The target is an HK97 gp10 family phage protein from Spirosoma.

Target sequence: MTAALDQLDRLYALPVESIATVAVERHEDEITEFNREQLDKGLDSDGRSLGSYASRKYKGRLRPVDLLDTGAFRGSFNVDAQTGGFVVDATDSKTQKLTAKYGKAILGVSDENKPAIGEWIKDELISEIEQEL

Starting binder sequence: DDDDDDGDDDTVYLFSDDPLEDFKAFKDAIKELRDKIEKGDDEEKIIKVIKKALKKLEGGPGDFAKVLYYALKKILDNLEEEIE

Structure prediction before any mutation:
């Protein structure tokens, strides 16, 4: 009985939000790659089509928009922790122009990819819980 | 552009639209269980309370429900070993 109460007290004290933030930061490469994979399909993080390139002079084809030119924009993706979550951000100079043209949802993680992130957070929390039990 | 979002960069919320509610819900569940166990006077009643909580969490949605299930399952296993 006393041991169970002590364990519950230690679990009550766990910094759950901070632990989740650490898990997200540790998986930055995977999270930003989700964003790139979404763009490879011509989709934003809401699952909406970005349309097709209209000009043969630029990209040379009537193919889905993937925001891949030199790779500078997509290579600048990073994860920034926020209260209760995170943001996928980009540091490339074209970022403001591209978000104005296509919407802010070109940065982010779709619902299809969120379960994997949830599993990483659960794994981190379970590790911390094991240390307190 | 800036006025259209609550956050500047389309924040992905890990648990819900209000993460303080998810965090509070996790802590409240632990506190409620602790209070019930503290009021219990024998191990069989305590085990029953924990088993009830596990059943409510089983298959429940959300990351916190799964984490709480794991934690309570470990506590239950420890208690059952103590009384065997």
């Amino acid at each position: 009985m006393t041991a169970a109460l002590d364990q519950l007290d230690r679990l009550y004290a766990l910094p759950v939000e901070s632990i989740a933030t650490v898990a997200v930061e540790r998986h930055e490469d995977e999270i930003t790659e989700f964003n790139r994979e979404q763009l490879d399909k011509g989709l934003d993080s809401d699952g909406r089509s970005l349309g097709s390139y209209a000009s043969r002079k630029y990209k040379g084809r009537l193919r889905p928009v993937d925001l891949l030119d030199t790779g500078a924009f997509r290579g600048s993706f990073n994860v920034d922790a926020q209260t209760g979550g995170f943001v996928v951000d980009a540091t490339d100079s074209k970022t403001q122009k591209l978000t104005a043209k296509y919407g802010k949802a070109i940065l982010g993680v779709s619902d299809e990819n969120k379960p994997a992130i949830g599993e990483w957070i659960k794994d981190e929390l379970i590790s911390e819980i094991e240390q307190e039990l | 552009d800036d006025d259209d979002d609550d956050g500047d960069d389309d924040t992905v919320y890990l648990f819900s639209d209000d993460p303080l509610e998810d965090f509070k819900a996790f802590k409240d569940a632990i506190k409620e269980l602790r209070d019930k166990i503290e009021k219990g006077d024998d191990e069989e009643k305590i085990i029953k309370v924990i088993k009830k909580a596990l059943k409510k969490l089983e298959g429940g949605p959300g990351d916190f429900a799964k984490v709480l299930y794991y934690a309570l399952k470990k506590i239950l296993d420890n208690l059952e070993e103590e009384i065997e």

All structures and outcomes here are computed rather than measured, with each change judged by its predicted interface.

We begin with D18->L and D63->T. The binder's D18, in the opening loop, has no lasting partner, while D63 in helix 3 touches the target's G118 and forms a salt bridge with its K122. Computed binding goes up, and this variant becomes the running best. The binder repositions, with L18 against the target's K114 and I117, and T63 still against K122. The new nonpolar contact may outweigh the lost salt bridge, though neither swap is tested alone.

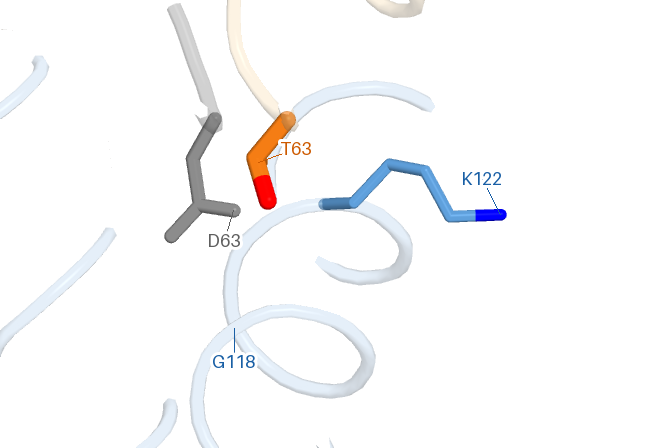
D63->T, with the old side chain in gray, the new one in orange and the target's G118 and K122 in blue. Throughout, dashed lines are the polar contacts of just the one model drawn; the description keeps to bonds found in a majority of the models.

Next come D17->R, L20->F and R34->Y. In the loop, D17 grazes the target's K114, and L20 its G118 and I121. R34 in helix 1 lies against the target's L8 and pairs with its D9. The combination is predicted to be beneficial, and we keep it. The binder moves again, leaving R17 with faint contacts and F20 with no regular partner. Y34 covers the target's L5, L8 and D9, so an aromatic ring may suit this leucine-rich patch better than a charge.

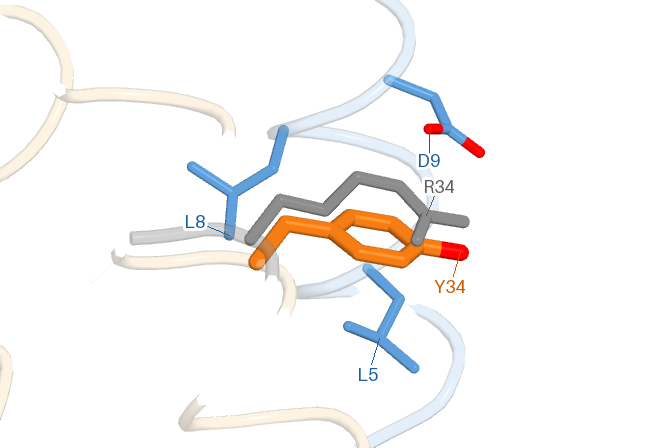
R34->Y beside the target's L5, L8 and D9.

Now take L14->W, R17->L and N78->T. L14 rests on the target's K104 and A105, R17 brushes its G84, G85 and K114, and N78 in helix 3 just reaches its Q7. Computed binding goes down, so the running best stands. W14 lands on the target's G84 to F86, L17 meets K114, and T78 hydrogen-bonds to Q7. Meanwhile the binder's Y13 loses its hydrogen bond to the target's D89, suggesting that the loop has been pulled into a poorer arrangement.

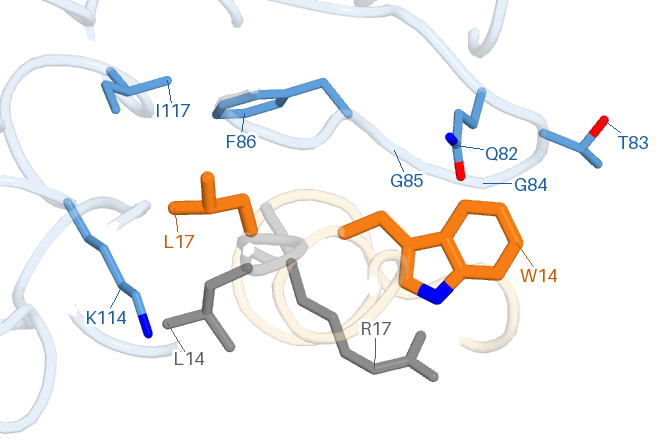
L14->W and R17->L near the target's G84, G85, F86 and K114, with the old binder overlaid on the new pose.

The following variant combines S16->Q, L33->K and V67->I. S16 makes a backbone hydrogen bond with the target's F86, L33 in helix 1 touches its L8, and V67 in helix 3 sits against its K122 and L125. These swaps are predicted to be deleterious and are dropped. Q16 adds a hydrogen bond to the target's V109 backbone and I67 keeps the same neighbors, but K33 no longer holds L8. Trading a leucine contact for a charge is one plausible cost.

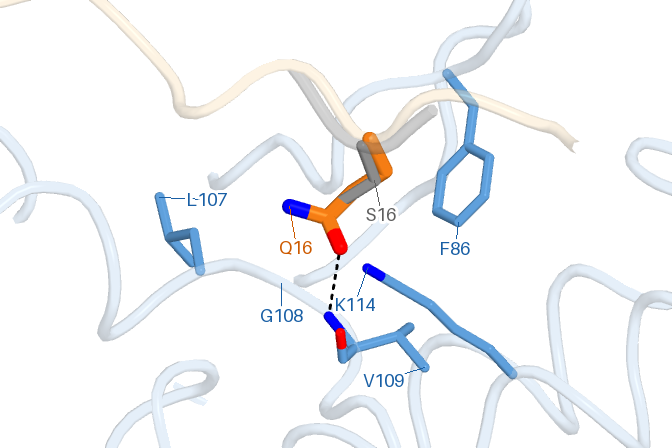
S16->Q among the target's F86, G108 and V109.

Consider S16->W with L72->R and E82->I. S16 again starts against the target's F86, while L72 and E82 in helix 3 only skim its L8 and A3, respectively. Computed binding falls steeply, and the variant is discarded. The prediction cannot place this binder reliably, so there are no new contacts to read. Tryptophan might crowd the loop, or arginine might disturb the helix packing, but both are guesses.

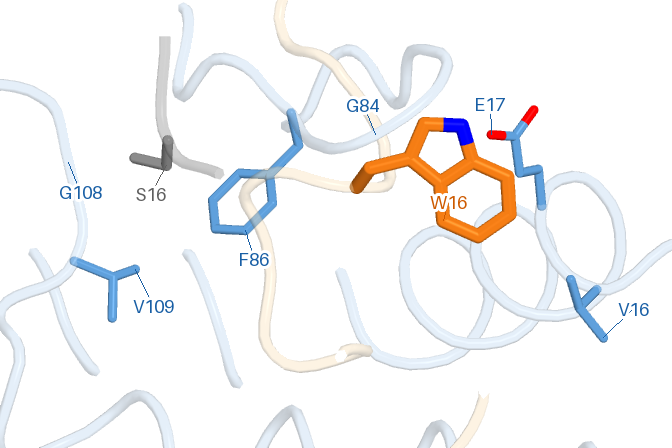
S16->W near the target's F86, G108 and V109, with the variant overlaid on the earlier design's pose.

We turn to R17->M, I37->A and E82->R. R17 lightly touches the target's G84, G85 and K114, I37 in helix 1 leans on its L5, and E82 grazes its A3. The set is predicted to be neutral, leaving the running best in place. The binder shifts, M17 finds no lasting partner, A37 only brushes the target's L5 and L8, and R82 stays at the fringe. Position 37 apparently tolerates a smaller side chain.

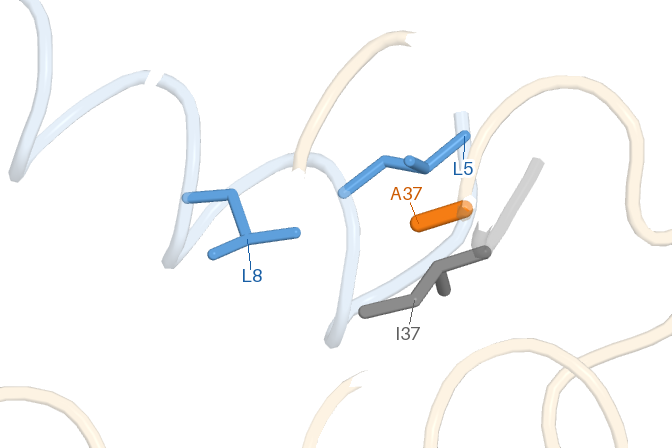
I37->A beside the target's L5 and L8.

Both of the next swaps, F15->P and L18->A, are in the loop. F15 lies along the target's Q82 and G84 to F86. L18 by now makes a backbone hydrogen bond with the target's G84 and touches G85, F86 and I121. Computed binding goes up, giving a new running best. P15 meets the target's V87 and L107, A18 bonds to the F86 backbone, and the binder's F20 reaches the target's V24. The loop seems to slide along the target's strand, perhaps freed by shedding bulk, which brings the phenylalanine into play.

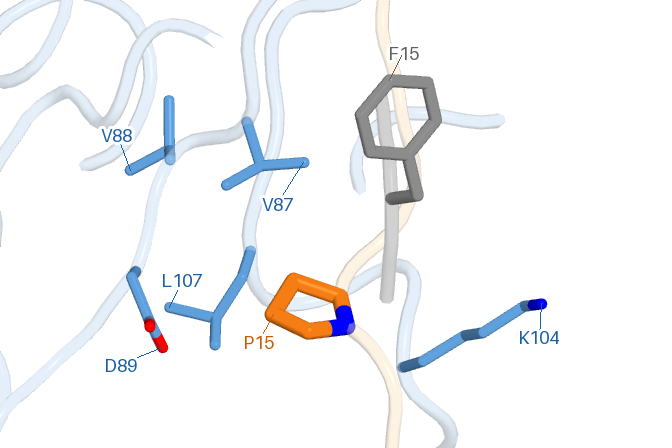
F15->P near the target's V87, K104 and L107, with the old binder overlaid on the new pose.

Then we have S16->G, P19->R and F23->I. S16 now has only glancing contacts, including the target's F86, K104 and L107. P19 skims the target's G84 and G85, and F23 in helix 1 covers its V16, E17 and A20. This variant is predicted to be beneficial and is carried forward. G16 and R19 touch little, and I23 keeps the target's V16 and E17. The binder's F20 gains E17 and its F64 gains V16, so a suppler loop or a smaller residue at 23 may let those rings settle in.

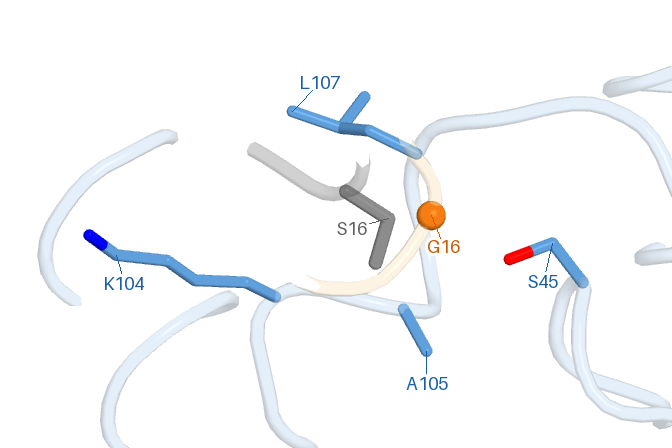
S16->G near the target's S45, K104, A105 and L107.

What about A18->L with D35->N? A18 holds the target's F86 through its backbone and by direct contact, whereas D35 in helix 1 has no regular partner. Computed binding stays about level, and neither swap is kept. L18 preserves the backbone bond and also reaches the target's K114, while N35 remains unengaged. The backbone pairing probably matters more here than side-chain size.

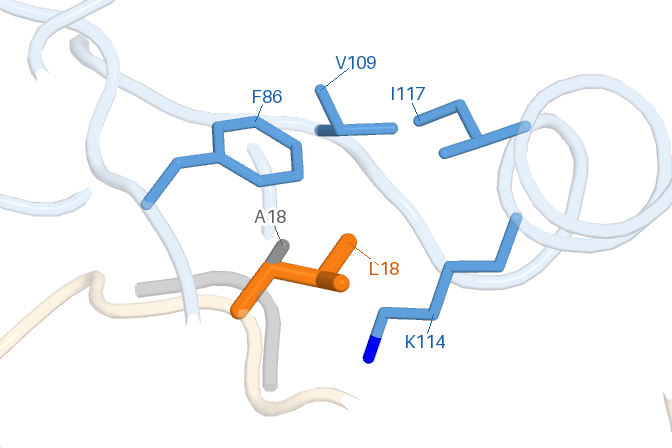
A18->L among the target's F86, V109, K114 and I117.

Another variant pairs F20->H with Y70->F. F20 nestles among the target's E17, A20, V24, G84, G85 and I121, with a backbone hydrogen bond to G84. Y70 in helix 3 lies on the target's I126, I129 and E130, hydrogen-bonding to that glutamate. The pair is predicted to be strongly deleterious, and we set it aside. H20 disengages, the binder moves, and its A18 loses the target's F86. F70 keeps its neighbors but lacks the hydroxyl for the hydrogen bond. Histidine is probably too polar for the pocket, though either swap could contribute.

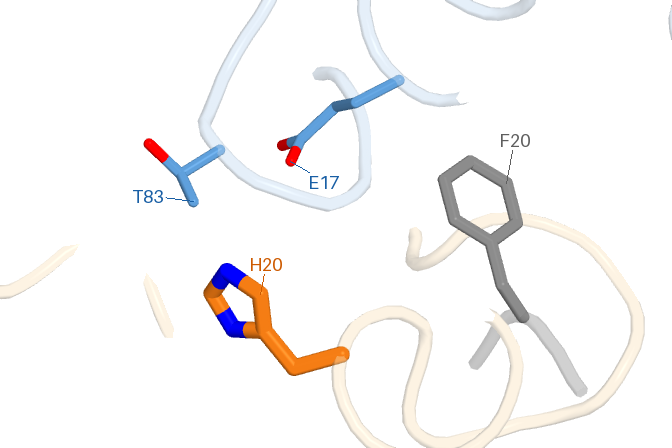
F20->H near the target's E17 and T83, with the old binder overlaid on the new pose.

Here are D4->F, A18->L and I37->V together. D4, near the binder's N-terminus, has no steady partner, A18 pairs with the target's F86, and I37 touches its L5. The predicted effect is neutral, so the running best is unchanged. F4 stays unengaged, L18 again adds the target's K114, and V37 touches L5 and L8. Positions 18 and 37 both seem to accept a range of aliphatic side chains.

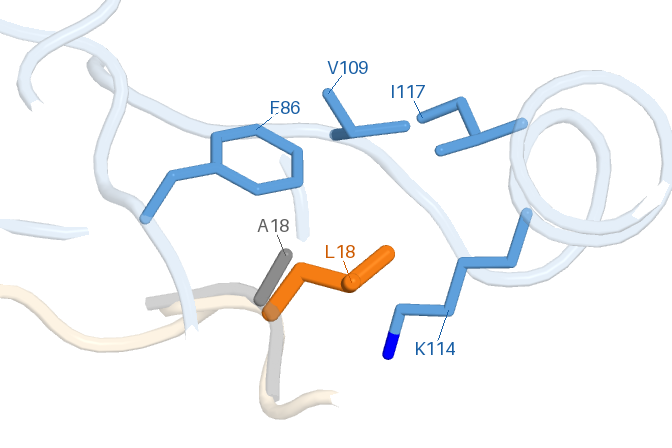
A18->L with the target's F86, V109, K114 and I117.

Now try D1->N, D4->F and K31->L. Neither aspartate holds the target, and K31 in helix 1 rests against the target's Y12. Computed binding hardly moves, and the swaps are left behind. N1 and F4 find no partner, while L31 keeps the tyrosine contact. Leucine can presumably stand in for the nonpolar stem of lysine.

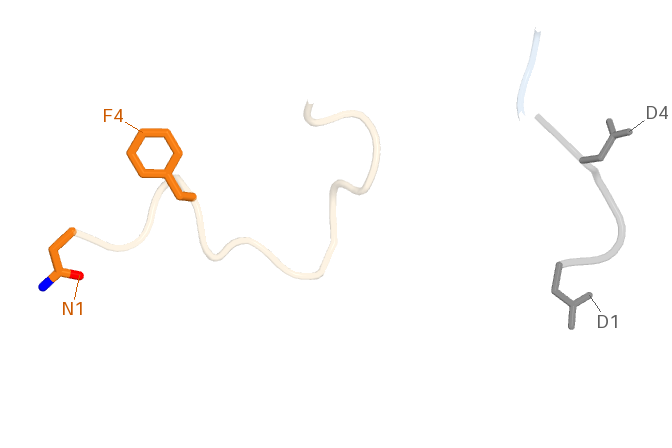
D4->F and D1->N, with the old binder overlaid on the new pose and no target residue near enough to draw.

A18->L appears again, this time with K27->S. A18 sits on the target's F86, and K27 in helix 1 lies against its Y12. Computed binding goes down, and we stay with the running best. L18 keeps F86 and reaches the target's V109 and K114, while S27 still touches Y12. Because A18->L has appeared in neutral variants, suspicion falls on the serine, which is probably too short to cover the ring as lysine does.

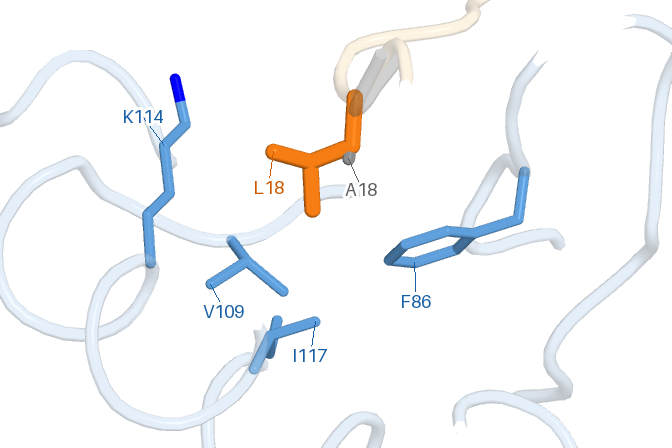
A18->L alongside the target's F86, V109, K114 and I117.

Staying in helix 1, we look at F26->W and I30->L. F26 touches the target's V16, and I30 fits among its L8, L11 and Y12. A large drop in computed binding follows, so both are rejected. W26 gains the target's L11, but L30 loses L8. Along the same helix, the binder's K27 lets go of Y12, and its Y34 and I37 lose L5. The altered shapes may keep the helix from lying flush.

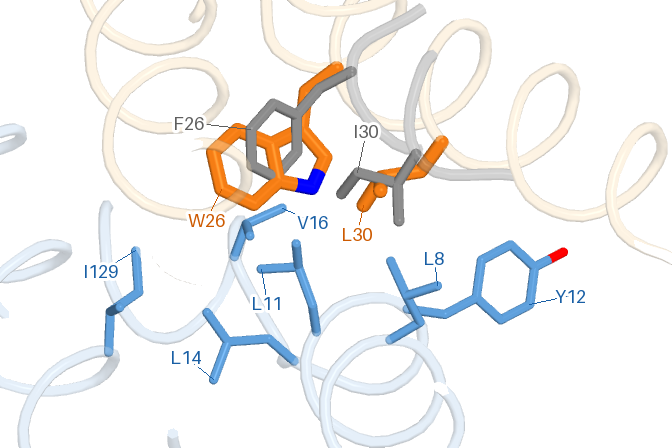
I30->L and F26->W facing the target's L8, L11, Y12 and V16.

The next pair is F20->R and N78->Y. F20 fills the pocket lined by the target's A20, V24 and I121, and N78 grazes its Q7. Computed binding goes down sharply, and the running best holds. Y78 touches the target's A3, but R20 only skims T83 and G84. As with histidine at 20, the binder moves and its loop loses the target's F86 and V87. That repetition suggests the phenylalanine anchors the loop and a polar replacement cannot.

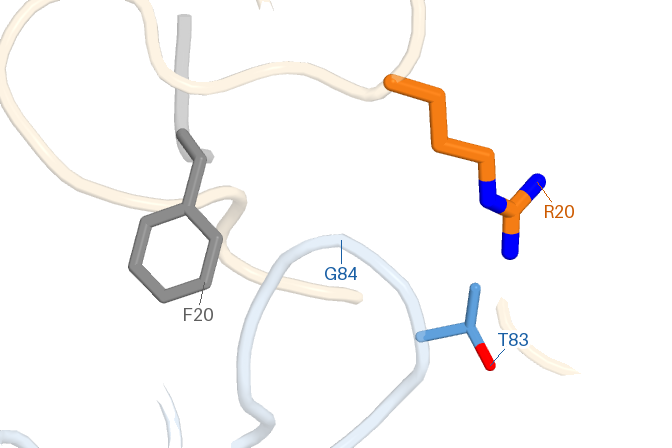
F20->R near the target's T83 and G84, with the old binder overlaid on the new pose.

Take I30->Y with E82->A. I30 contacts the target's L8, L11 and Y12, while E82 brushes its M1 and A3. This variant is predicted to be highly deleterious and is not kept. A82 has no lasting partner. Y30 retains the leucines but loses the target's Y12, as does the binder's K27, and Y34 again loses L5. Since both leucine and tyrosine at 30 accompany large losses, the site may need isoleucine's particular shape.

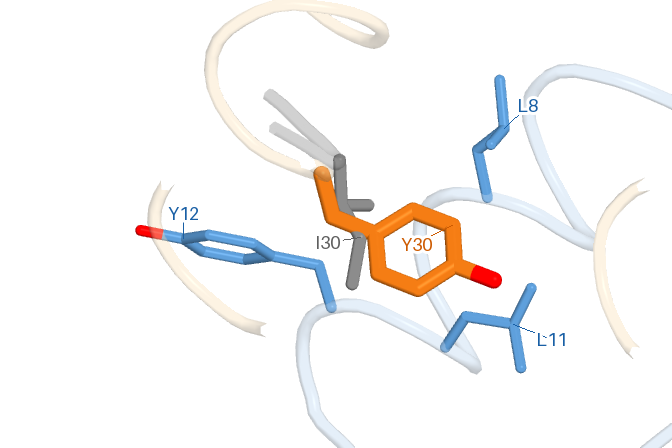
I30->Y against the target's L8, L11 and Y12.

We come to D41->I and V67->I. D41, in the loop after helix 1, just reaches the target's M1, and V67 sits against its K122 and L125. Computed binding declines, so the valine and aspartate stay. Both new residues keep the old neighbors. However, the binder's T63 loses its hydrogen bond to the target's G118 backbone, and K66 loses its salt bridge with the target's E119. V67->I has now featured in two weaker predictions, so its extra carbon may nudge helix 3 out of place.

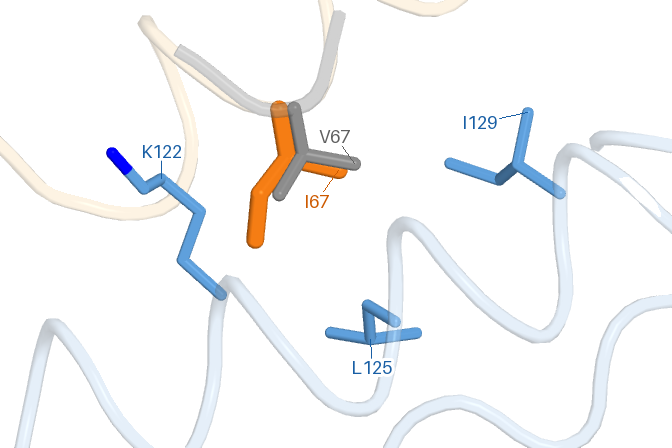
V67->I beside the target's K122, L125 and I129.

Along helix 3, consider T63->V, I75->H and N78->Q. T63 bonds to the target's G118 backbone and touches its I121 and K122. I75 sits among the target's A4, Q7, L8 and L133, and N78 grazes Q7. The swaps are predicted to be severely deleterious and are abandoned. H75 and Q78 both hydrogen-bond to Q7, but H75 gives up the nonpolar neighbors, and V63 has no hydroxyl to offer G118. The new polar bonds seem a poor trade for those losses.

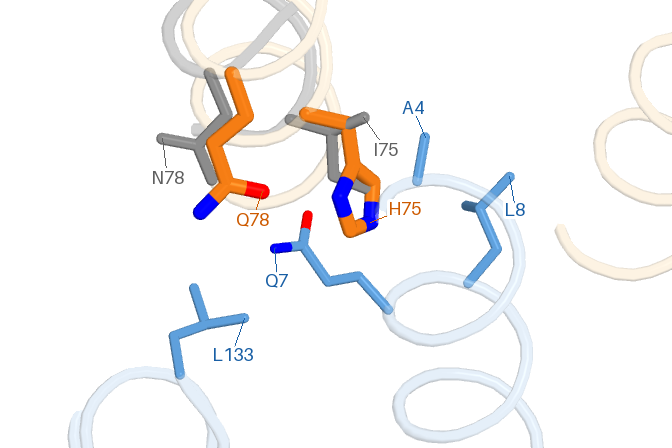
I75->H and N78->Q near the target's A4, Q7, L8 and L133.

Then come Y13->F and F26->I. Y13 in the loop no longer has a regular partner, and F26 rests on the target's V16. Computed binding goes down by a wide margin, leaving the running best as it is. F13 brushes the target's K104, and I26 only grazes V16. These modest contact changes hardly explain so large a loss. Still, both larger and smaller replacements at 26 accompany steep drops, hinting that phenylalanine fits closely there or supports the binder's own core.

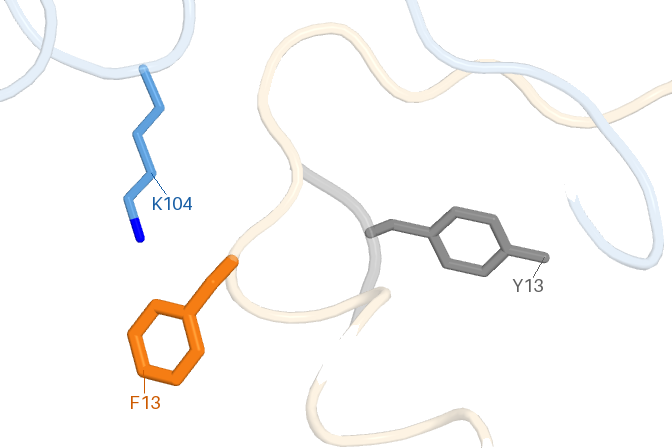
Y13->F near the target's K104, with the old binder overlaid on the new pose.

The best design overall is the one reached with S16->G, P19->R and F23->I. It also carries F15->P, D17->R, D18->A, L20->F, R34->Y and D63->T relative to the start. Its computed binding is far better than the starting design's, and its interface is predicted with confidence.

Final binder sequence: DDDDDDGDDDTVYLPGRARFEDIKAFKDAIKELYDKIEKGDDEEKIIKVIKKALKKLEGGPGTFAKVLYYALKKILDNLEEEIE

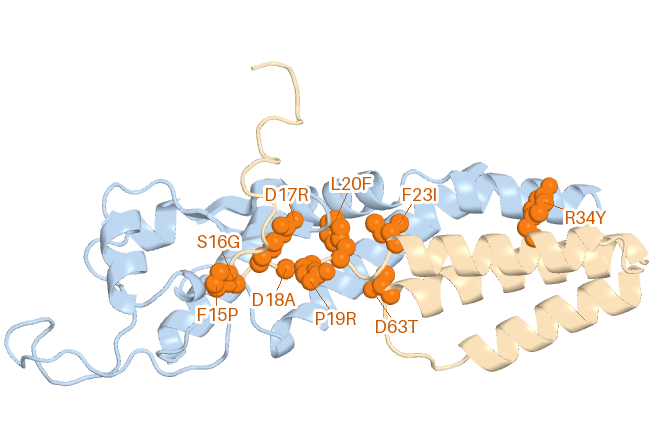
The final complex, with the target in pale blue, the binder in pale orange and the side chains that differ from the start as orange spheres.

So what does this target want? With the caution that every swap came in company, the predictions favor a loop that pairs its backbone with the target's G84 and F86, anchored by phenylalanine at binder position 20 against the target's A20, V24 and I121. Alanine or leucine serves at 18, and the favored loop has proline at 15 and glycine at 16.

On helix 1, the predictions favor nonpolar cover for the target's L5, L8, L11, Y12 and V16: isoleucine at 23 and 30, phenylalanine at 26, a long side chain such as lysine at 27, and tyrosine at 34. On helix 3, they favor valine at 67 against the target's L125 and isoleucine at 75 against its L8 and L133, together with the hydroxyls of T63 and Y70, which bond to the target's G118 and E130.

Binder positions 1, 4, 31, 35 and 37 look tolerant of the changes tried. What the predictions argue against is a polar or charged residue at 20, 33 or 75, extra bulk at 16 or 67, a short side chain at 27, and reshaping 26 or 30, even when the replacement makes new contacts of its own.